# A minibinder against a C1q domain-containing protein

## The starting interface

Our target is a C1q domain-containing protein from an unclassified Picosynechococcus, and our binder has 85 residues. Every structure here comes from a model, and every effect on binding is predicted from those structures rather than measured.

The target: MLRGLIKPDGTIYSGSGFTSRKISTGLYEITFSTRFADHPAVIATQDFPNTVNSSGGDTRDNAVVVDISQRKCRIKCGGGSGSASDRYFSFLAIGLR

The starting design: MDREIERQFANMSDDEIEEFLRTGVLPGFGRYSPEMVREFQRFYRNALRGPTSAQYRRGDRLVQTSDPREILAAMAPAAYREMQQ

Predicted complex (target, then binder):
Amino acid sequence: MLRGLIKPDGTIYSGSGFTSRKISTGLYEITFSTRFADHPAVIATQDFPNTVNSSGGDTRDNAVVVDISQRKCRIKCGGGSGSASDRYFSFLAIGLR
Amino acid sequence: MDREIERQFANMSDDEIEEFLRTGVLPGFGRYSPEMVREFQRFYRNALRGPTSAQYRRGDRLVQTSDPREILAAMAPAAYREMQQ
């Protein structure tokens, strides 16, 4: 299992076993350091460090998993208007390696 | 085995989901690690608020979902296989 928290600029806040970069506004690429044996399950969520019990954010905000292979995935973060937006997000990639 | 785990989550009541999140026990499959249980709890709770999605393989199809129960169905089979390595 890989897990990470990614900053809005595409750099890693926490986690290991992958690299991360921002490709464009709100679009991030996670490259797995070790290839999965088959297609992993990838889960992404927008995450705001230090926002315990927050009611903030727009319910239309999302972290969309948009491109998965055994080697990499892409995650697209959006704001309430549906526009791509730079965000903190967390992800898991789960599977056999 | 993946379909059986997925089917269990589809058929669970809300109370059964909360018991699973509390204990990490999946009937017929055993107990998930405390680390994995924390991830189930975090992603399920975030999915209830909306800013969460998953993509995972179901048979020969890729499935995209934002439904909290389907988030668990995405995580649990893959996590079970990983535990058995």

The binder lays strand 1 alongside a target strand, with S53 and Q55 pairing backbone to backbone with the target's A44 and V42. On helix 3, F43 rests against the target's I43, T45, L92 and their neighbours, while E35 and E39 form salt bridges with target R3, and R42 with target D47. Helix 4 runs past the target's I43, I94 and M1. Each mutant is made from, and compared with, the best design so far, which we call the working design.

## The helices and strand 2

We begin with A74K/E82F, and predicted affinity falls sharply. On helix 4, A74 only grazes the target's A41, while E82 lies against target M1 and hydrogen-bonds to its backbone. Phenylalanine cannot make that bond, and lysine may be too long for alanine's place. The mutant has no reliable placement on the target, so we cannot apportion the blame.

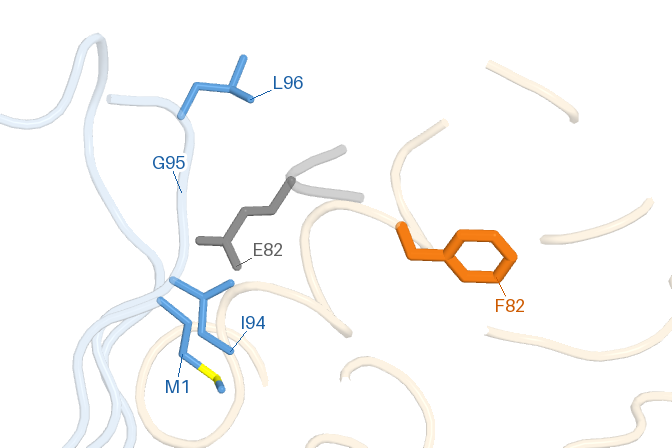
E82F near target M1, I94, G95 and L96, with the mutant laid onto the earlier pose; the old side chain is gray, the new one orange and the target's residues blue. Each close-up shows one of several predicted models, with close polar atoms joined by dashes; a bond that most other predictions lack is treated as absent in the text.

With E39R, predicted affinity drops steeply. The glutamate forms a salt bridge with the target's R3 and touches its L92. Arginine would put one positive charge beside another, a likely cause of the loss, although the model cannot place this mutant with confidence.

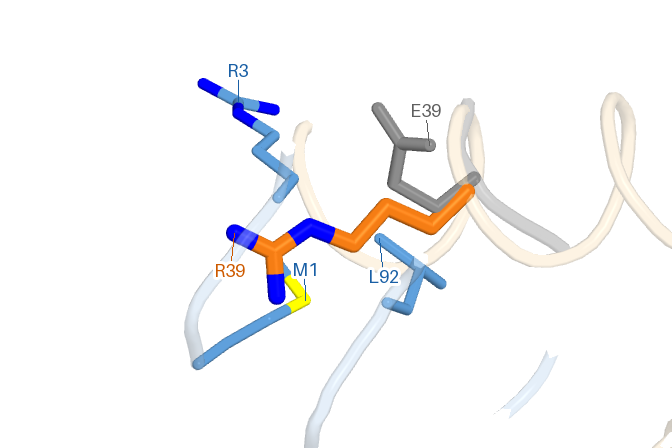
E39R, laid onto the earlier pose, with target M1, R3 and L92.

Q64N/M75H brings a large fall in predicted affinity. Q64, on strand 2, hydrogen-bonds to the backbone of target V65, and M75 covers the target's I43 and I94. The shorter asparagine may not reach, and polar histidine may suit those isoleucines poorly. No dependable pose emerges to test either idea, and the starting design remains our working design.

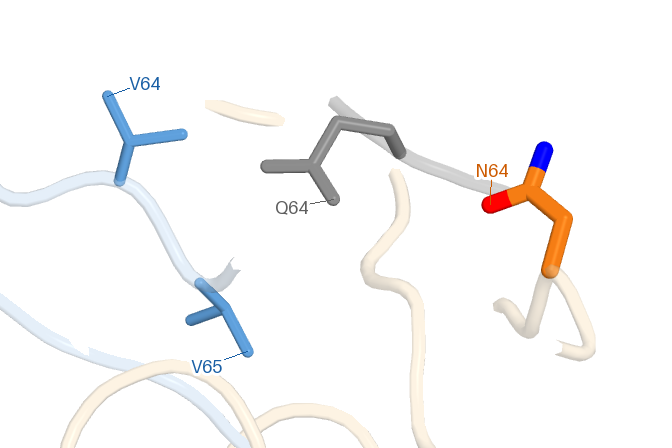
Q64N, laid onto the earlier pose, beside target V64 and V65.

## The loop, strand 1 and the flanking helices

Next is P51K, and predicted affinity rises sharply. The proline, in the loop before strand 1, makes backbone hydrogen bonds with the target's T45 and Q46. Lysine keeps them, gives up proline's snug contact with Q46, and adds a salt bridge to target D61. Further along, the binder's R57 gains a hydrogen bond to target H39. A positive charge plausibly suits this acidic part of the target, and we carry P51K forward.

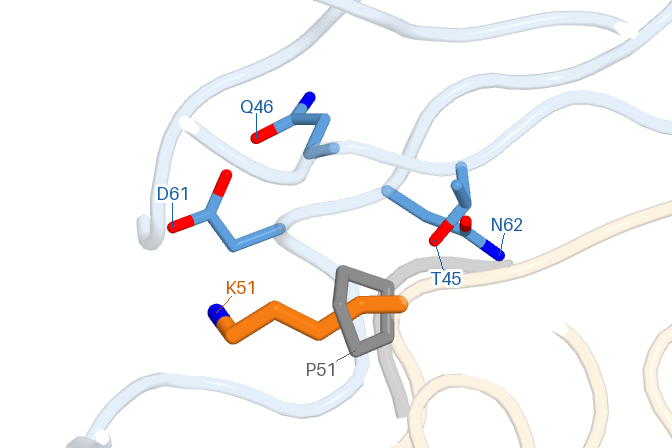
P51K with target T45, Q46, D61 and N62.

One position along, T52F makes predicted affinity fall a long way. Threonine sits against the target's T45 and hydrogen-bonds to it, while its backbone bonds to target N62. Phenylalanine still touches T45 but loses those bonds, and neighbouring K51 loses its backbone pairing with target Q46. The ring appears to disturb the way the chains line up.

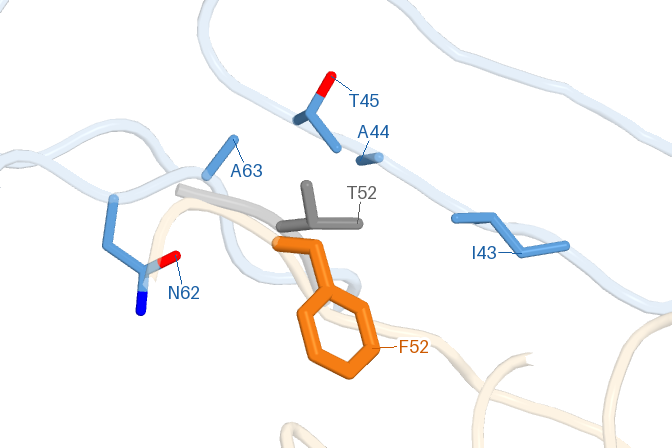
T52F among target I43, A44, T45, N62 and A63.

For F43I/A78H, the predicted fall in affinity is large. F43 spreads across the target from I43 and T45 to L92, whereas isoleucine reaches only the target's I43. The binder's R42 also loses its bonds to target D47 and S90. At position 78, histidine keeps alanine's contact with target I94 and adds others, including a hydrogen bond to the backbone of target H39. A loosened helix 3 is a reasonable explanation, but the mutations are not tested apart.

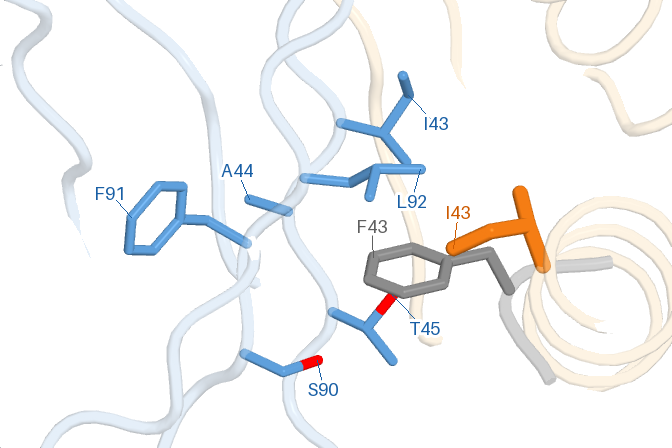
F43I with target I43, A44, T45, S90, F91 and L92.

Predicted affinity also falls steeply with T52I/M75I. Isoleucine branches like threonine but lacks the hydroxyl for bonding to target T45. At position 75, it replaces a flexible methionine with a shorter, stiffer side chain. Either could matter, and the resulting pose is too uncertain to tell us which.

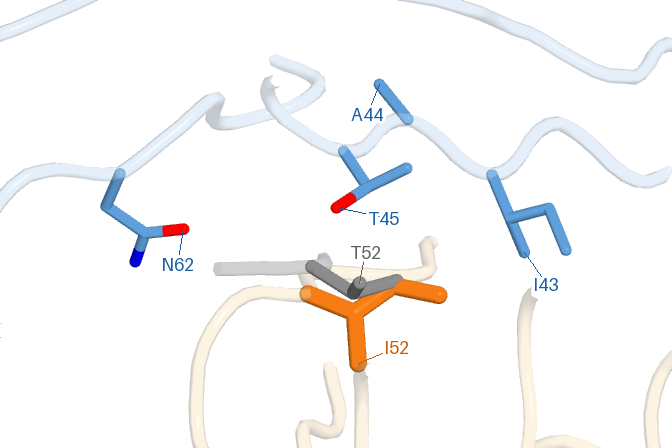
T52I beside target I43, A44, T45 and N62.

Now K51E/Y56R: predicted affinity falls heavily. Glutamate reverses the charge that pairs with target D61, and arginine replaces a ring resting on target A41. Repulsion at position 51 would fit what we see with P51K, but with a second mutation present and no trustworthy pose, that remains an inference.

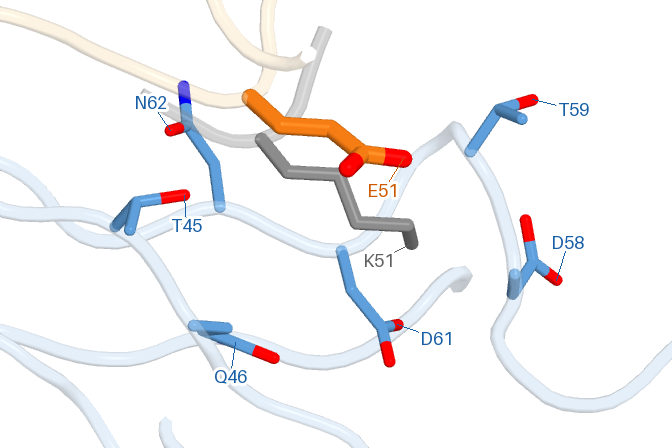
K51E with target T45, Q46, D58, T59, D61 and N62.

F43Q/Q55D likewise gives a large drop in predicted affinity. Glutamine puts a polar group where F43 covers a largely nonpolar patch. Q55 lies along the target's V65 and I68 and bonds to the V65 backbone, a role that a short, charged aspartate seems ill suited to fill. The model finds no convincing arrangement for this mutant.

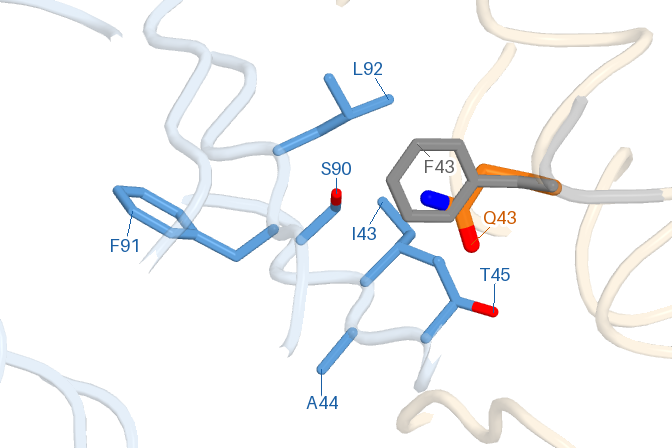
F43Q, laid onto the earlier pose, with target I43, A44, T45, S90, F91 and L92.

With I71L, predicted affinity falls sharply. Both side chains only brush the target's I43, so the local contacts do not explain it. Further along helix 4, E82 loses its hold on target I94 and G95, which may mean that the different branching shifts the helix. The working design still carries P51K alone.

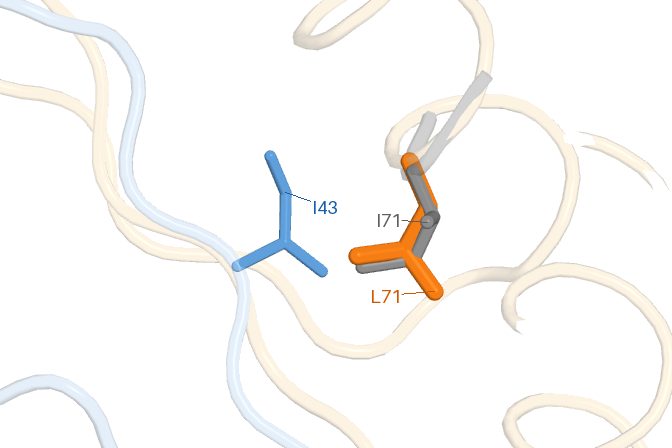
I71L near target I43.

## Helix 3 and its neighbours

E39L/S66T raises predicted affinity. Leucine gives up the salt bridge with target R3 and lies against that arginine instead, keeping the contact with target L92. Position 66 barely reaches target N62 as either serine or threonine. Elsewhere, the binder's G50 gains a backbone hydrogen bond to N62 and R57 a salt bridge to target D38, while F43 covers less of the target.

Leucine may suit the nonpolar stem of R3, and it avoids the repulsion we suspect in E39R. We cannot credit either mutation separately, and both join P51K in the working design.

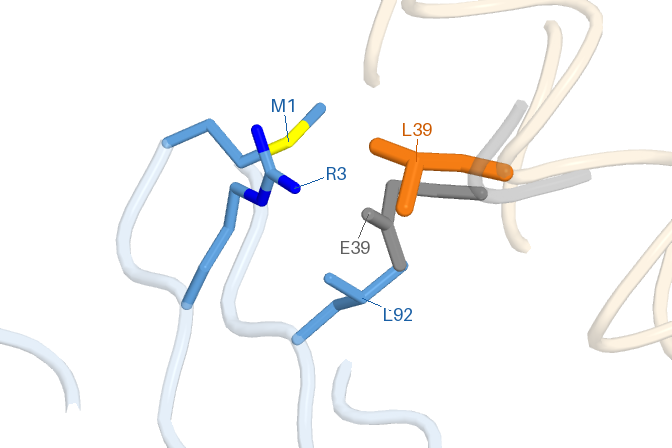
E39L with target M1, R3 and L92.

F43M leaves predicted affinity about the same. Methionine touches the target's I43, T45 and L92, just as phenylalanine now does. A long, flexible, nonpolar side chain can apparently stand in for the ring, but it offers no advantage and we keep F43.

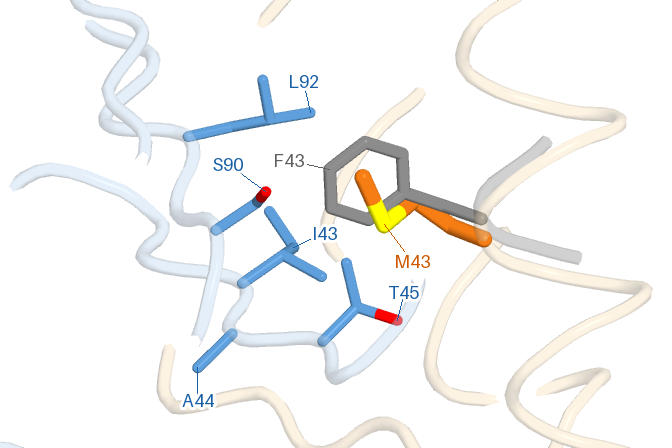
F43M against target I43, A44, T45, S90 and L92.

With F43Y, predicted affinity again holds steady. Tyrosine keeps the same contacts and also touches target A44, with no hydrogen bond seen from its hydroxyl. Together, these mutants suggest that covering the patch matters more than the exact side chain. F43 stays.

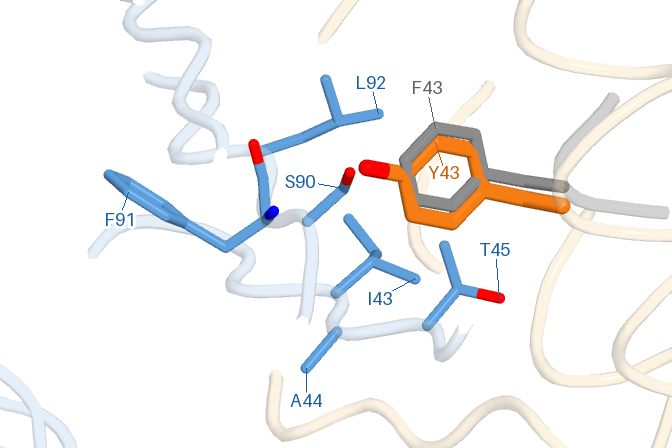
F43Y against target I43, A44, T45, S90, F91 and L92.

## Strand 1 and the helices around it

Predicted affinity falls with A54L/R57N. Leucine touches the target's I43 as alanine does, so its extra bulk finds no new partner. Asparagine stays against target H39 and hydrogen-bonds to it, but loses arginine's salt bridge to target D38. The binder's E82 also leaves target M1. The missing charge pair may contribute, though we cannot separate it from the larger residue at 54.

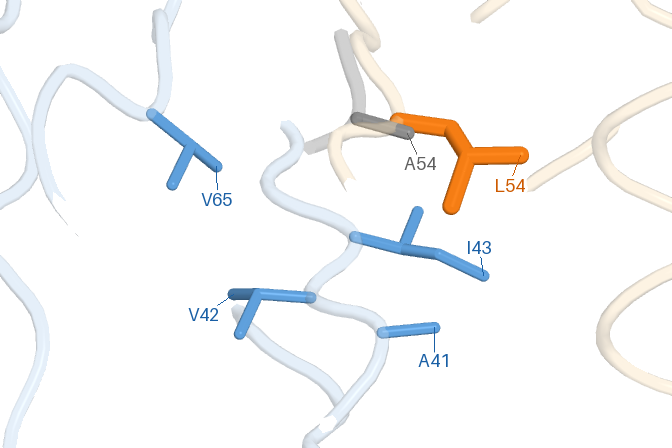
A54L with target A41, V42, I43 and V65.

T52N/S53M lowers predicted affinity greatly. Asparagine keeps a hydrogen bond to target T45, but loses threonine's close fit there and the backbone bond to target N62. Methionine keeps the backbone pairing with target A44 and touches target V64, but cannot replace serine's bonds to the backbone of target A63 and V65. The binder's K51 and Q55 lose hydrogen bonds too, suggesting that the pair unsettles the network along the strand.

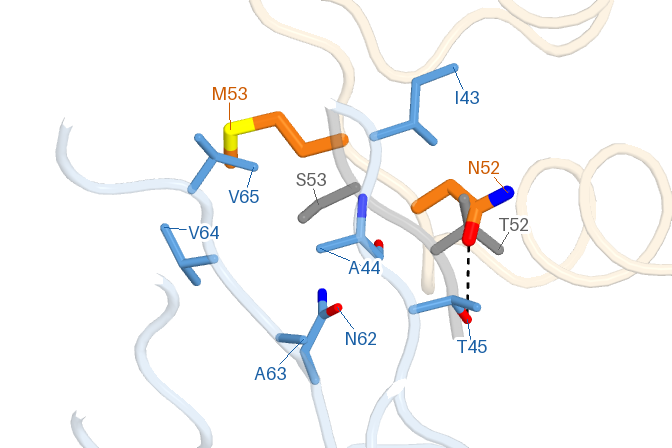
T52N/S53M with target I43, A44, T45, N62, A63, V64 and V65.

For R81Y, predicted affinity falls a long way. Arginine only skims target L96, and tyrosine makes no consistent contact with the target, so direct contacts explain little. The binder's I71, A74 and M75 gain contacts while E82 loses target I94, hinting that helix 4 settles differently.

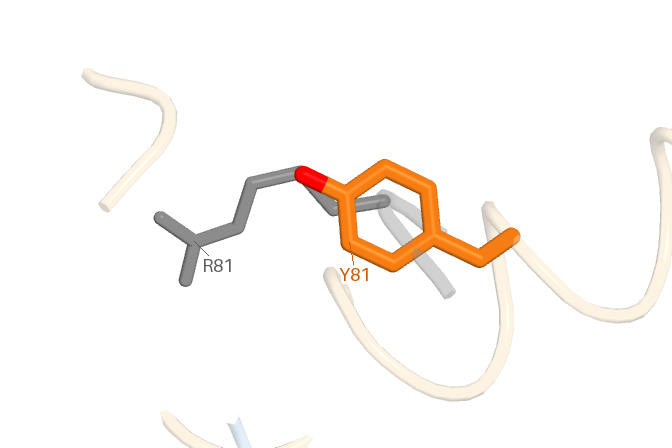
R81Y, with the old binder laid onto the new pose and no target residue close enough to be drawn.

T52W produces a steep fall in predicted affinity. Tryptophan touches the target's I43 as well as T45, but forfeits threonine's hydrogen bonds with T45 and N62. Nearby, the binder's G50, K51 and Q55 lose bonds to target N62, D61 and V65, respectively. As with phenylalanine, added bulk seems a poor exchange for a close polar fit.

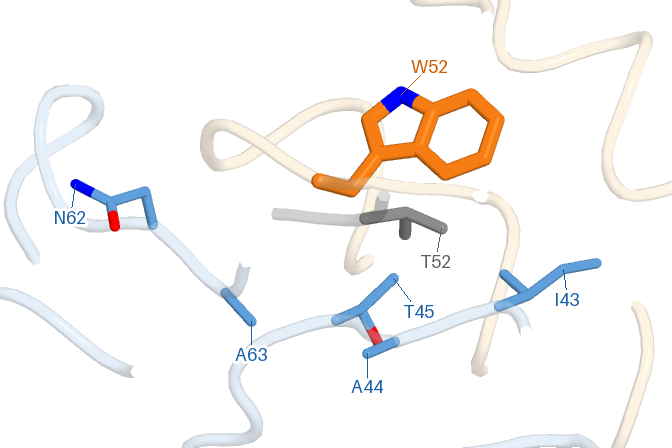
T52W among target I43, A44, T45, N62 and A63.

With N46I, predicted affinity falls sharply. From helix 3, asparagine hydrogen-bonds to the target's T45 and D47. Isoleucine merely rests against T45, and the binder's T52 loses its close fit with that residue and its backbone bond to target N62. This spot appears to need a polar partner, so the working design keeps N46.

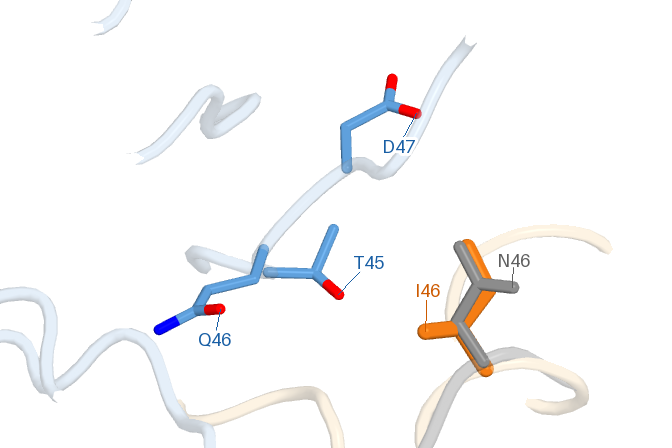
N46I with target T45, Q46 and D47.

## The whole interface

The best design overall is E39L/P51K/S66T. Its predicted affinity is far above that of the start, and its interface is modelled with confidence. In this model, K51 hydrogen-bonds to the backbone of target D61 instead of forming the earlier salt bridge.

Its sequence: MDREIERQFANMSDDEIEEFLRTGVLPGFGRYSPEMVRLFQRFYRNALRGKTSAQYRRGDRLVQTTDPREILAAMAPAAYREMQQ

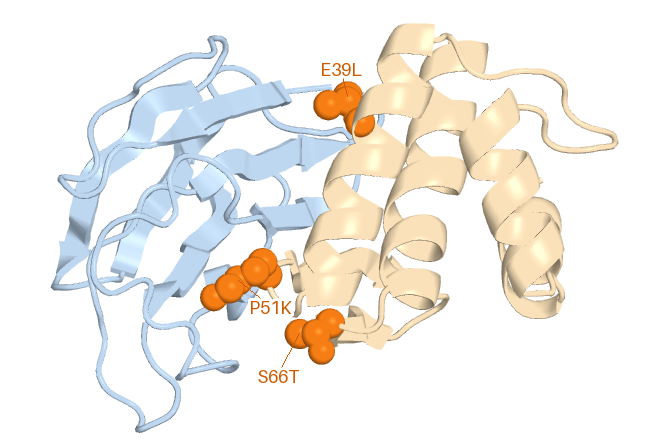
The whole final complex, with the target pale blue, the binder pale orange and the side chains that differ from the start shown as orange spheres.

## What this target wants

The predictions favor a binder whose residues 51 to 55 pair with the target's backbone from V42 to Q46, supported by well-fitted polar side chains. The clearest cases are T52 beside target T45, and N46 bonding to target T45 and D47. S53 and Q55 reach the target's backbone around V65, though their mutations are tested only in pairs. Lysine is favored at 51, near target D61, and the favored design keeps R42 and R57 opposite target D47 and D38.

Over the target's I43, T45 and L92, the predictions favor a large, mostly nonpolar residue at binder position 43, with phenylalanine, methionine and tyrosine doing about equally well. Beside target R3, leucine at 39 is favored in combination with T66.

They argue against arginine at 39, aromatic rings at 52 and trading the hydrogen bonds of N46 for nonpolar contact. They also favor leaving I71 and R81 in helix 4 alone, since even residues that hardly meet the target can be costly to change.